The target is a cysteine-rich secretory protein family protein from Demequina.

Target sequence: MLRRLAGLVATAALLAGCSSTPPPPDELAQEMFDLANEERVAQGVEPVEWSDCLEEKAADRAEPFIDDPDLEHETLMSSCHEGAKAGENLARSNLSAAEVVEAWMNSAGHRANLLDADFTIGAVTCVLADPGPEGEDSGMRACSFLYEGESPE

Starting minibinder sequence: MDREKLKRKLAEVVSRFADPNDPDPGYGVLSVSPPGDGIHVQARPDSSGKKLVVKVWLDGTPPDDPDVVEIDDFKEKSVEELVEIVLDHLD

Predicted structure:
């Protein structure tokens, strides 16, 4: 159908713009985890295994940013893996999982954590951020991706 | 204190931030922490992105009382220079 290329482009752009709210926090977190592991495999690094222990810790790490847009890392200690190495990537946005992972890959510090071969376990927790007065979903998410593993000596 | 072990851990954490081409290095944290009596180190840029904040816990240091070293112009320094600055601060 030669409805002109302009009509096809406008339709595609409108459809892409109609889904402005990110997935529910649990789905967003799982998508970030899966995409991060895809990047690890693409770069020749073993995927990390999901850790329920780290998921609970990541929830605590994300909670301060529910109402605070200024992302700052608090002191991080290895707590779920005996190997004494830990890392964290934070995000606060209304972006998709793919957009967040792409942003982490374009930041040397975030990329270095995401691709570190010493990490063997990980987890992501996302929470609703900037909720409305009745707890309404504003589309903002605060997420922590925690990694743990063994530092080579 | 095992100075060579401290140097290796410092090099590991600061090397992630010594990339002069990274426009936004500020949101990742690498921490290397042995259980028990170990050396724990962290490095992250400050909120301006212009200072690297390096925290060091030596054996027995409480979690809320690290040695803190702030390094200006850190993207202009090599990993070796960053490590040396931190070590000089710690004596």
């Amino acid at each position: 159908m030669l409805r002109r290329l302009a009509g096809l482009v406008a339709t595609a752009a409108l459809l892409a713009g109609c889904s402005s709210t990110p997935p529910p926090p649990d789905e967003l977190a799982q998508e970030m985890f899966d995409l991060a592991n895809e990047e690890r495999v693409a770069q020749g690094v073993e995927p990390v295994e999901w850790s329920d222990c780290l998921e609970e810790k990541a929830a605590d790490r994300a909670e301060p940013f529910i109402d605070d847009p200024d992302l700052e890392h608090e002191t991080l200690m290895s707590s779920c893996h005996e190997g004494a190495k830990a890392g964290e990537n934070l995000a606060r946005s209304n972006l998709s999982a793919a957009e967040v992972v792409e942003a982490w890959m374009n930041s040397a510090g975030h990329r270095a954590n995401l691709l570190d071969a010493d990490f063997t376990i990980g987890a992501v927790t996302c929470v609703l951020a900037d909720p409305g007065p009745e707890g309404e979903d504003s589309g903002m998410r605060a997420c922590s991706f925690l990694y743990e593993g063994e530092s080579p000596e | 204190m095992d100075r060579e072990k401290l140097k290796r851990k410092l090099a590991e954490v600061v090397s992630r931030f010594a990339d002069p081409n990274d426009p936004d290095p500020g949101y990742g944290v690498l921490s290397v922490s042995p259980p028990g009596d170990g050396i724990h180190v962290q490095a992250r840029p400050d909120s301006s992105g212009k200072k690297l904040v390096v925290k060091v816990w030596l054996d027995g240091t409480p979690p809320d009382d690290p040695d803190v070293v702030e390094i200006d112009d850190f993207k202009e320094k090599s990993v070796e220079e960053l490590v040396e600055i931190v070590l000089d601060h710690l004596d």

All structures and binding changes here were computed by modelling each variant with the target, and none was measured.

With D24E/V29I/S33T/P35H made in the starting binder, predicted binding was poorer. These substitutions fell in the first strand and its flanking loops. The model could not place the binder reliably before or after, so no contacts explained the drop. The starting sequence remained the template, the best design so far.

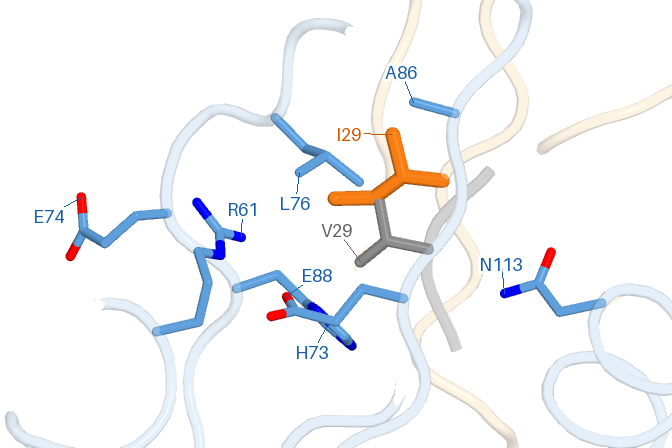
V29I near target H73, E88 and N113, with the old side chain gray, the new one orange and target residues blue. Only one of the repeated predictions is pictured each time, with dashes for its possible hydrogen bonds; the description keeps to bonds found in a majority of the models.

When E12W/D22T/H40M/R44K was introduced, modelled binding was weakened. The substitutions were spread over the first helix, a loop and the second strand. The docking stayed uncertain, and none could be singled out.

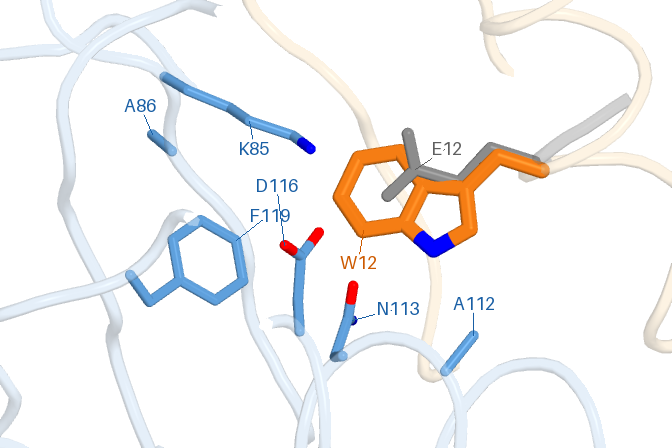
E12W near target K85, D116 and F119, with the old binder overlaid on the new pose.

Y27N/L30K loosened the binder's predicted grip. It traded an aromatic loop residue and a hydrophobic first-strand residue for polar ones, again without yielding a dependable complex to interpret.

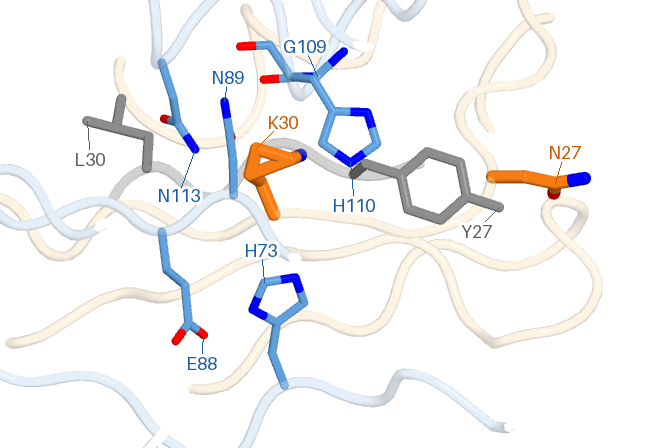
Y27N/L30K near target H73, E88 and H110, with the old binder overlaid on the new pose.

The computed interaction benefited greatly from S31F. The binder now took up a defined position, with F31 in its first strand resting against A86 in a target strand. The ring probably supplied a nonpolar anchor that serine was too small and polar to offer. This design became the template.

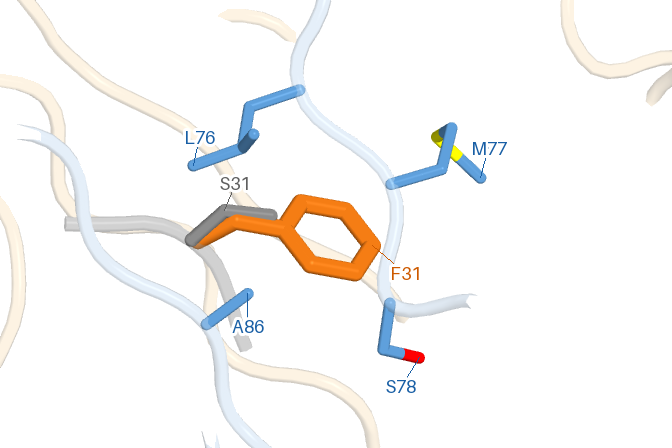
S31F with target L76, M77, S78 and A86.

Y27G likely made the binder neither tighter nor looser. Binder Y27 had hydrogen-bonded to target H110 through its backbone, whereas glycine only grazed L71 and H110. Meanwhile, the backbones of binder G28 and V29 gained hydrogen bonds to target H73, and binder L30 settled against it. Gains and losses seemed to cancel, and the template was unchanged.

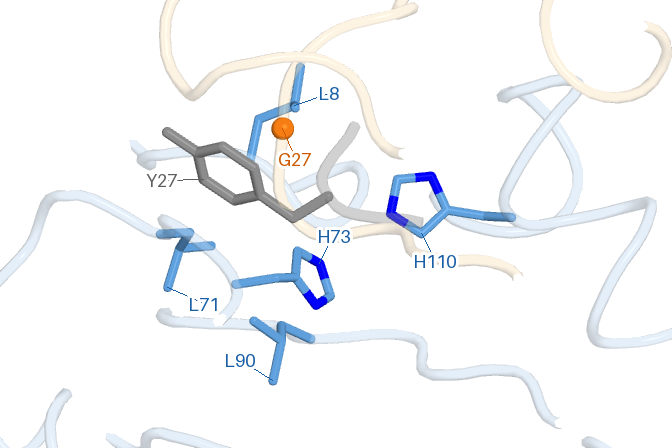
Y27G with target L71, H73, L90 and H110.

With K9Q/Y27E/G28L/F31S, predicted binding was far poorer. The binder no longer docked convincingly. Undoing F31 was an obvious suspect, but the design also altered binder residues 27 and 28, whose backbones had bonded to target H110. Binder K9 had made no lasting contact.

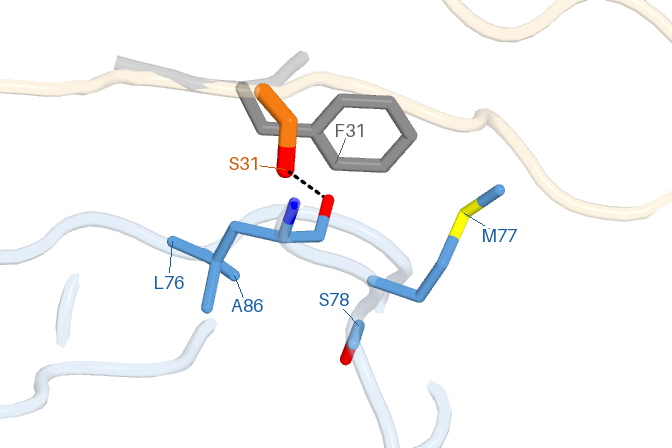
F31S with target L76, M77, S78 and A86.

When G28F/V29A was introduced, modelled binding was sharply weakened. The binder's placement became uncertain. Its G28 had offered a backbone hydrogen bond to target H110, while V29 only skimmed target E88 and N113. A bulky ring may have distorted the loop, though the two substitutions were not separated.

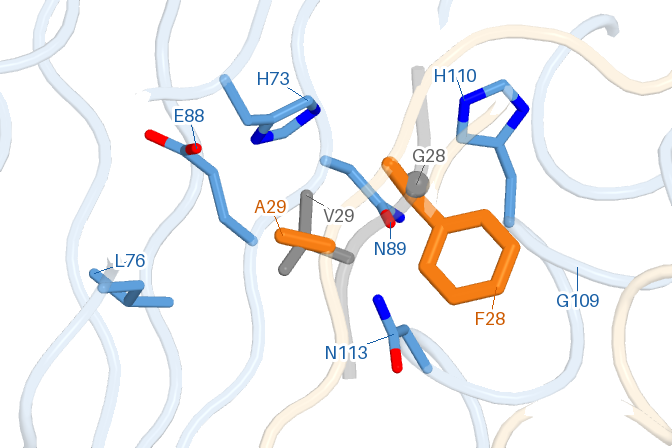
G28F/V29A with target H73, E88, H110 and N113.

D24Q/F31K loosened the predicted grip. Binder K31 hydrogen-bonded to the backbone of target L76 and paired backbone to backbone with A86, but the ring's packing was gone. Binder residue 24 stayed peripheral, near target S107. Elsewhere, binder D22 gained a hydrogen bond to S107, and binder R16 lost one to the target's A112 backbone. Polar bonds apparently made an incomplete replacement for the ring, though D24Q may have contributed.

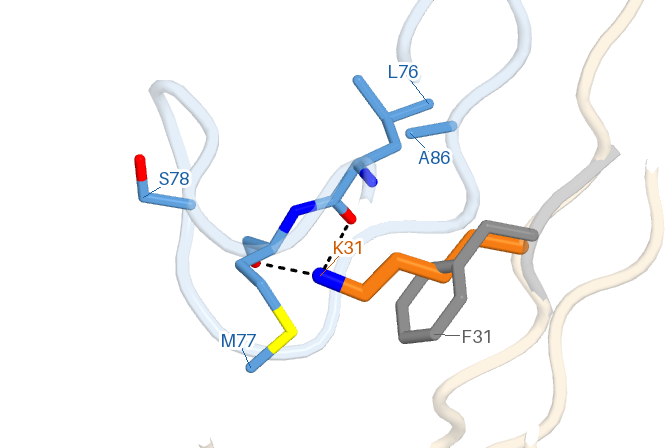
F31K with target L76, M77, S78 and A86.

The computed interaction suffered heavily with V29P/L30A/S33D/D46E. All four binder positions had touched the target only lightly, yet no reliable complex remained. Proline lacks the amide hydrogen used in strand pairing, which made V29P a plausible but unproven cause.

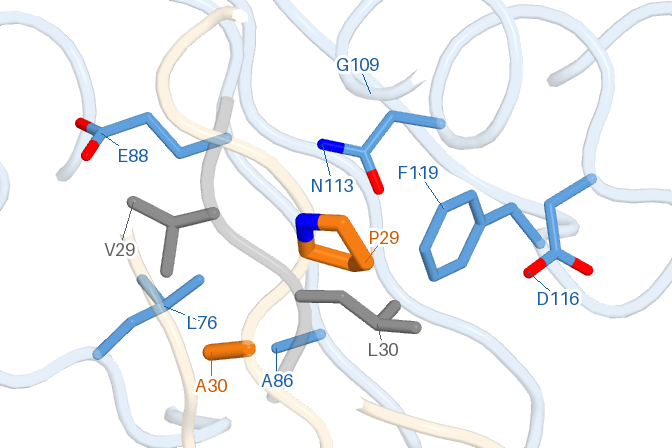
V29P/L30A with target L76, A86, E88 and N113.

E12N likely made a much looser binder. E12, in the binder's first helix, had formed a salt bridge with target K85. With the shorter, neutral asparagine, the model lost track of where the binder belonged. As this was a lone substitution, the charge pair looked important for holding the helix in place.

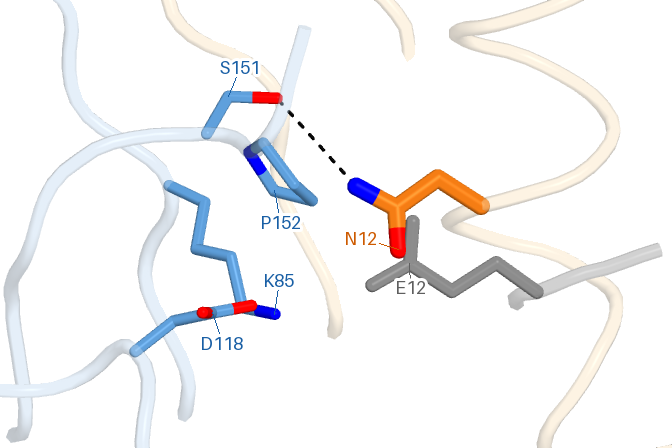
E12N with target K85, D118, S151 and P152.

With D24K/V29E, predicted binding was far poorer. Binder D24 had just brushed target S107, and V29 had lain near target E88 and N113. Putting a carboxylate beside E88 could have been repulsive, but the new complex was too uncertain to confirm that or to clear D24K.

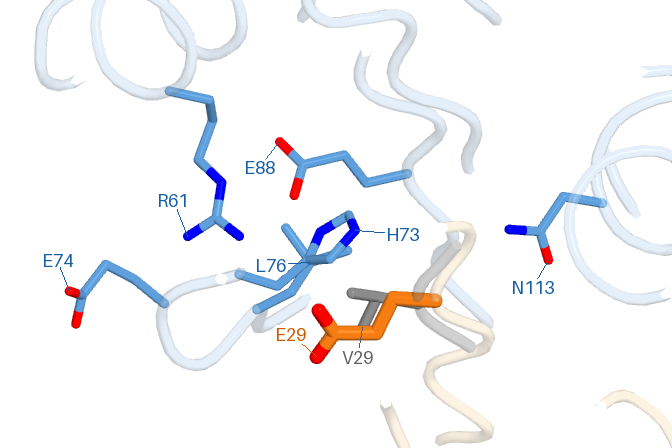
V29E with target H73, E74, E88 and N113.

When Q42E was introduced, modelled binding was weakened. In the binder's second strand, glutamate kept the hydrogen bond to the target's L76 backbone but lost glutamine's packing against T75 and L76. Binder F17 also left target G109, and binder S47 lost its backbone bond to target E72. The new charge seemed to seat the binder less well in this template.

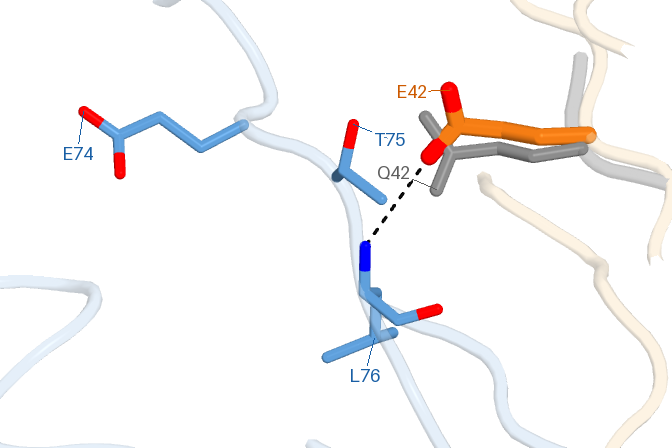
Q42E with target E74, T75 and L76.

F17M/V29Y greatly loosened the predicted grip. It removed the first-helix ring that had lain on target G109 and put a large ring at binder position 29. Lost packing or crowding could each have explained why no clear binding mode survived.

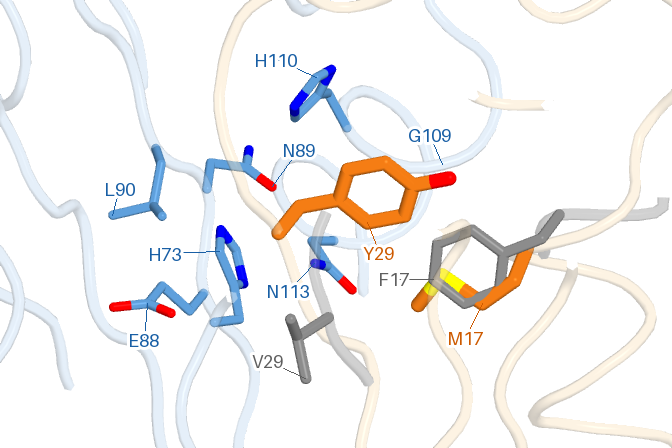
F17M/V29Y near target H73, G109 and H110, with the variant overlaid on the earlier pose.

The computed interaction suffered with P25S/L30F. Binder residue 25 remained at the fringe of target S107. F30 kept a faint contact with target A86 but not with N113, and binder S47 lost its hydrogen bonds to target E72. The larger side chain gained no evident packing, and the binder may have shifted.

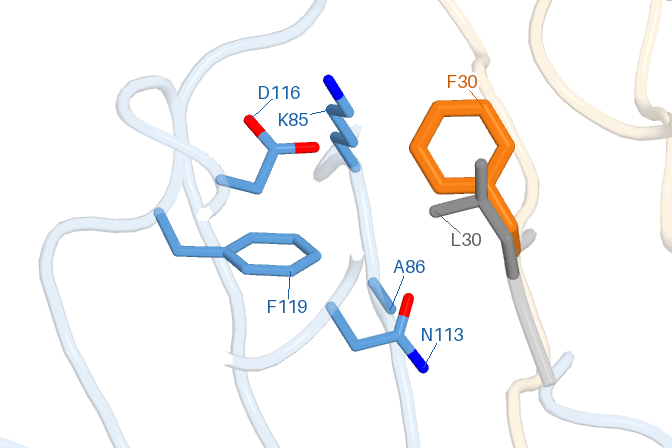
L30F with target K85, A86, N113 and F119.

P23D/Y27G/V29A/Q42E likely made a tighter binder. Binder A29 nestled against target G109 and H110 and bonded to H73 through its backbone. Binder G28 and L30 also engaged H73, as they had with Y27G alone. Binder G27 only grazed H110, D23 made no stable contact, and E42 retained its T75 packing and its bond to the L76 backbone.

Alone, Y27G had been neutral and Q42E unfavorable, and V29A had fared badly alongside G28F, so context evidently mattered. Small side chains perhaps let this stretch lie closer to the target, but no single substitution could be credited. All four were carried into the new template.

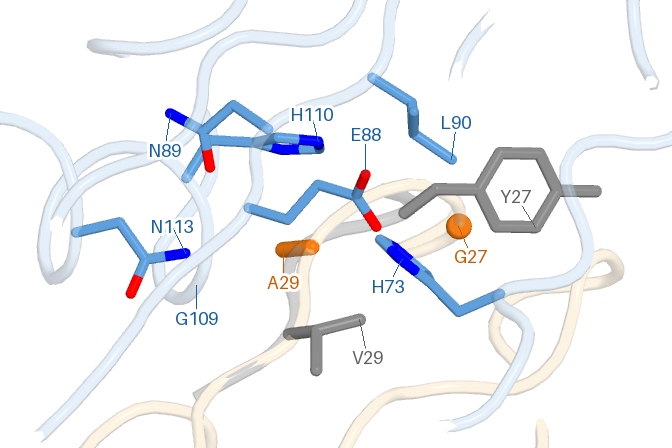
Y27G/V29A with target H73, E88, G109 and H110.

With G28F/F74Y, predicted binding was far poorer. Binder F28 lay on target G109 and H110 and kept a backbone bond to H73, but lost glycine's bonds to H110 and L90. Binder G27 took over the L90 pairing, while A29 moved from H73 and G109 toward target L76 and E88. Binder F17 lost G109 too. Position 74 of the binder made no lasting contact, so the ring at 28 was the likelier cause, apparently displacing its neighbors.

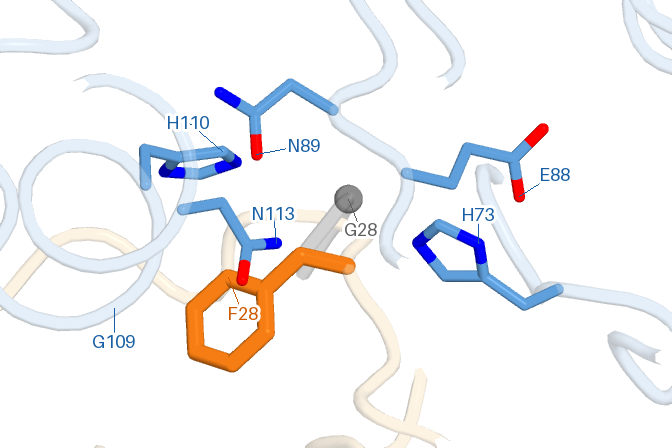
G28F near target H73, G109 and H110, with the old binder overlaid on the new pose.

When R44S/P63E was introduced, modelled binding was improved. In the second strand, binder S44 still touched target H73 but gave up arginine's salt bridge with E72. In a binder loop, E63 made fuller contact with target M77 than proline had. That packing or relief of crowding at 44 may have helped, and the salt bridge was evidently dispensable. Both substitutions joined the template.

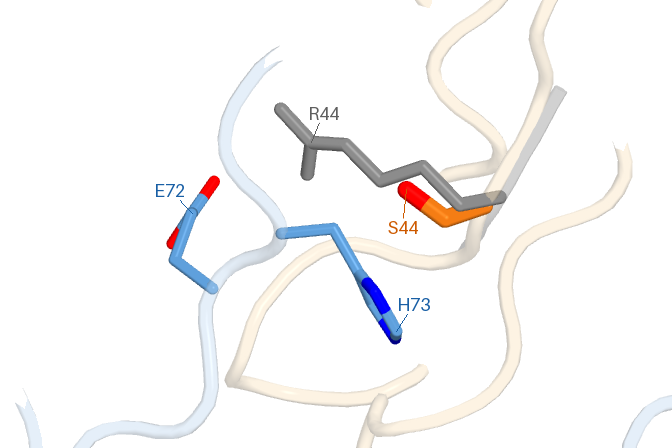
R44S with target E72 and H73.

D37S/H40K greatly tightened the predicted grip. Binder K40, in the second strand, lay against target M77 as histidine had, and loop residue 37 stayed clear of the target. The gains came elsewhere: binder K5 formed a salt bridge with target E153, K9 bonded to the target's P152 backbone, and F31 reached target A84, although R16 lost its bond to the A112 backbone. A more positive binder may have suited this acidic target, but the local contacts did not explain the gain. Both substitutions were kept.

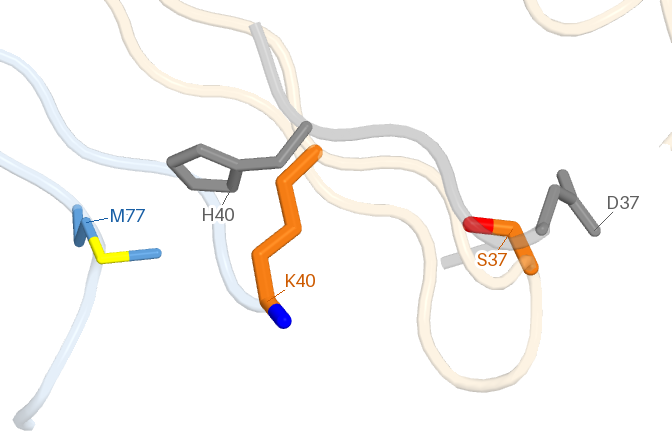
D37S/H40K with target M77.

That design was the best overall, with a confidently modelled interface and far better predicted binding than the start. It carried P23D/Y27G/V29A/S31F/D37S/H40K/Q42E/R44S/P63E.

Final sequence: MDREKLKRKLAEVVSRFADPNDDDPGGGALFVSPPGSGIKVEASPDSSGKKLVVKVWLDGTPEDDPDVVEIDDFKEKSVEELVEIVLDHLD

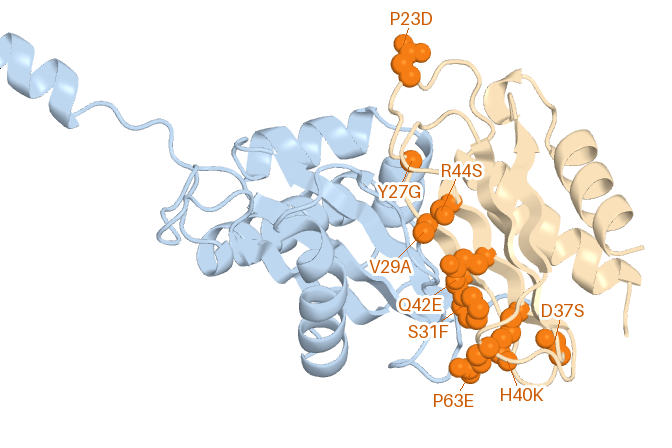
The final complex, with the target pale blue, the binder pale orange and side chains that differ from the start as orange spheres.

Overall, the predictions favored a binder strand paired with the edge of the target's sheet, with the backbones of binder residues 29, 31 and 33 bonding to target E88, A86 and A84. An aromatic side chain at 31, packed among target M77, S78, A84 and A86, was the best-supported anchor. Just before it, glycines at 27 and 28 and alanine at 29 let the backbone approach target H110 and N113.

On the binder's first helix, the predictions favored an acid at 12 facing target K85. The best design also had basic residues at 5 and 16 for target E153 and D116, and F17 over target G109. Binder K40, E42, W57 and E63 covered the target's T75 to M77 loop, where long or aromatic side chains offered packing surface, and a small residue sufficed at 44.

The predictions argued against losing the charge at binder position 12 or the ring at 31. Designs with a bulky residue at 28, or with proline, glutamate or tyrosine at 29, also fared very poorly, although those substitutions always came with others.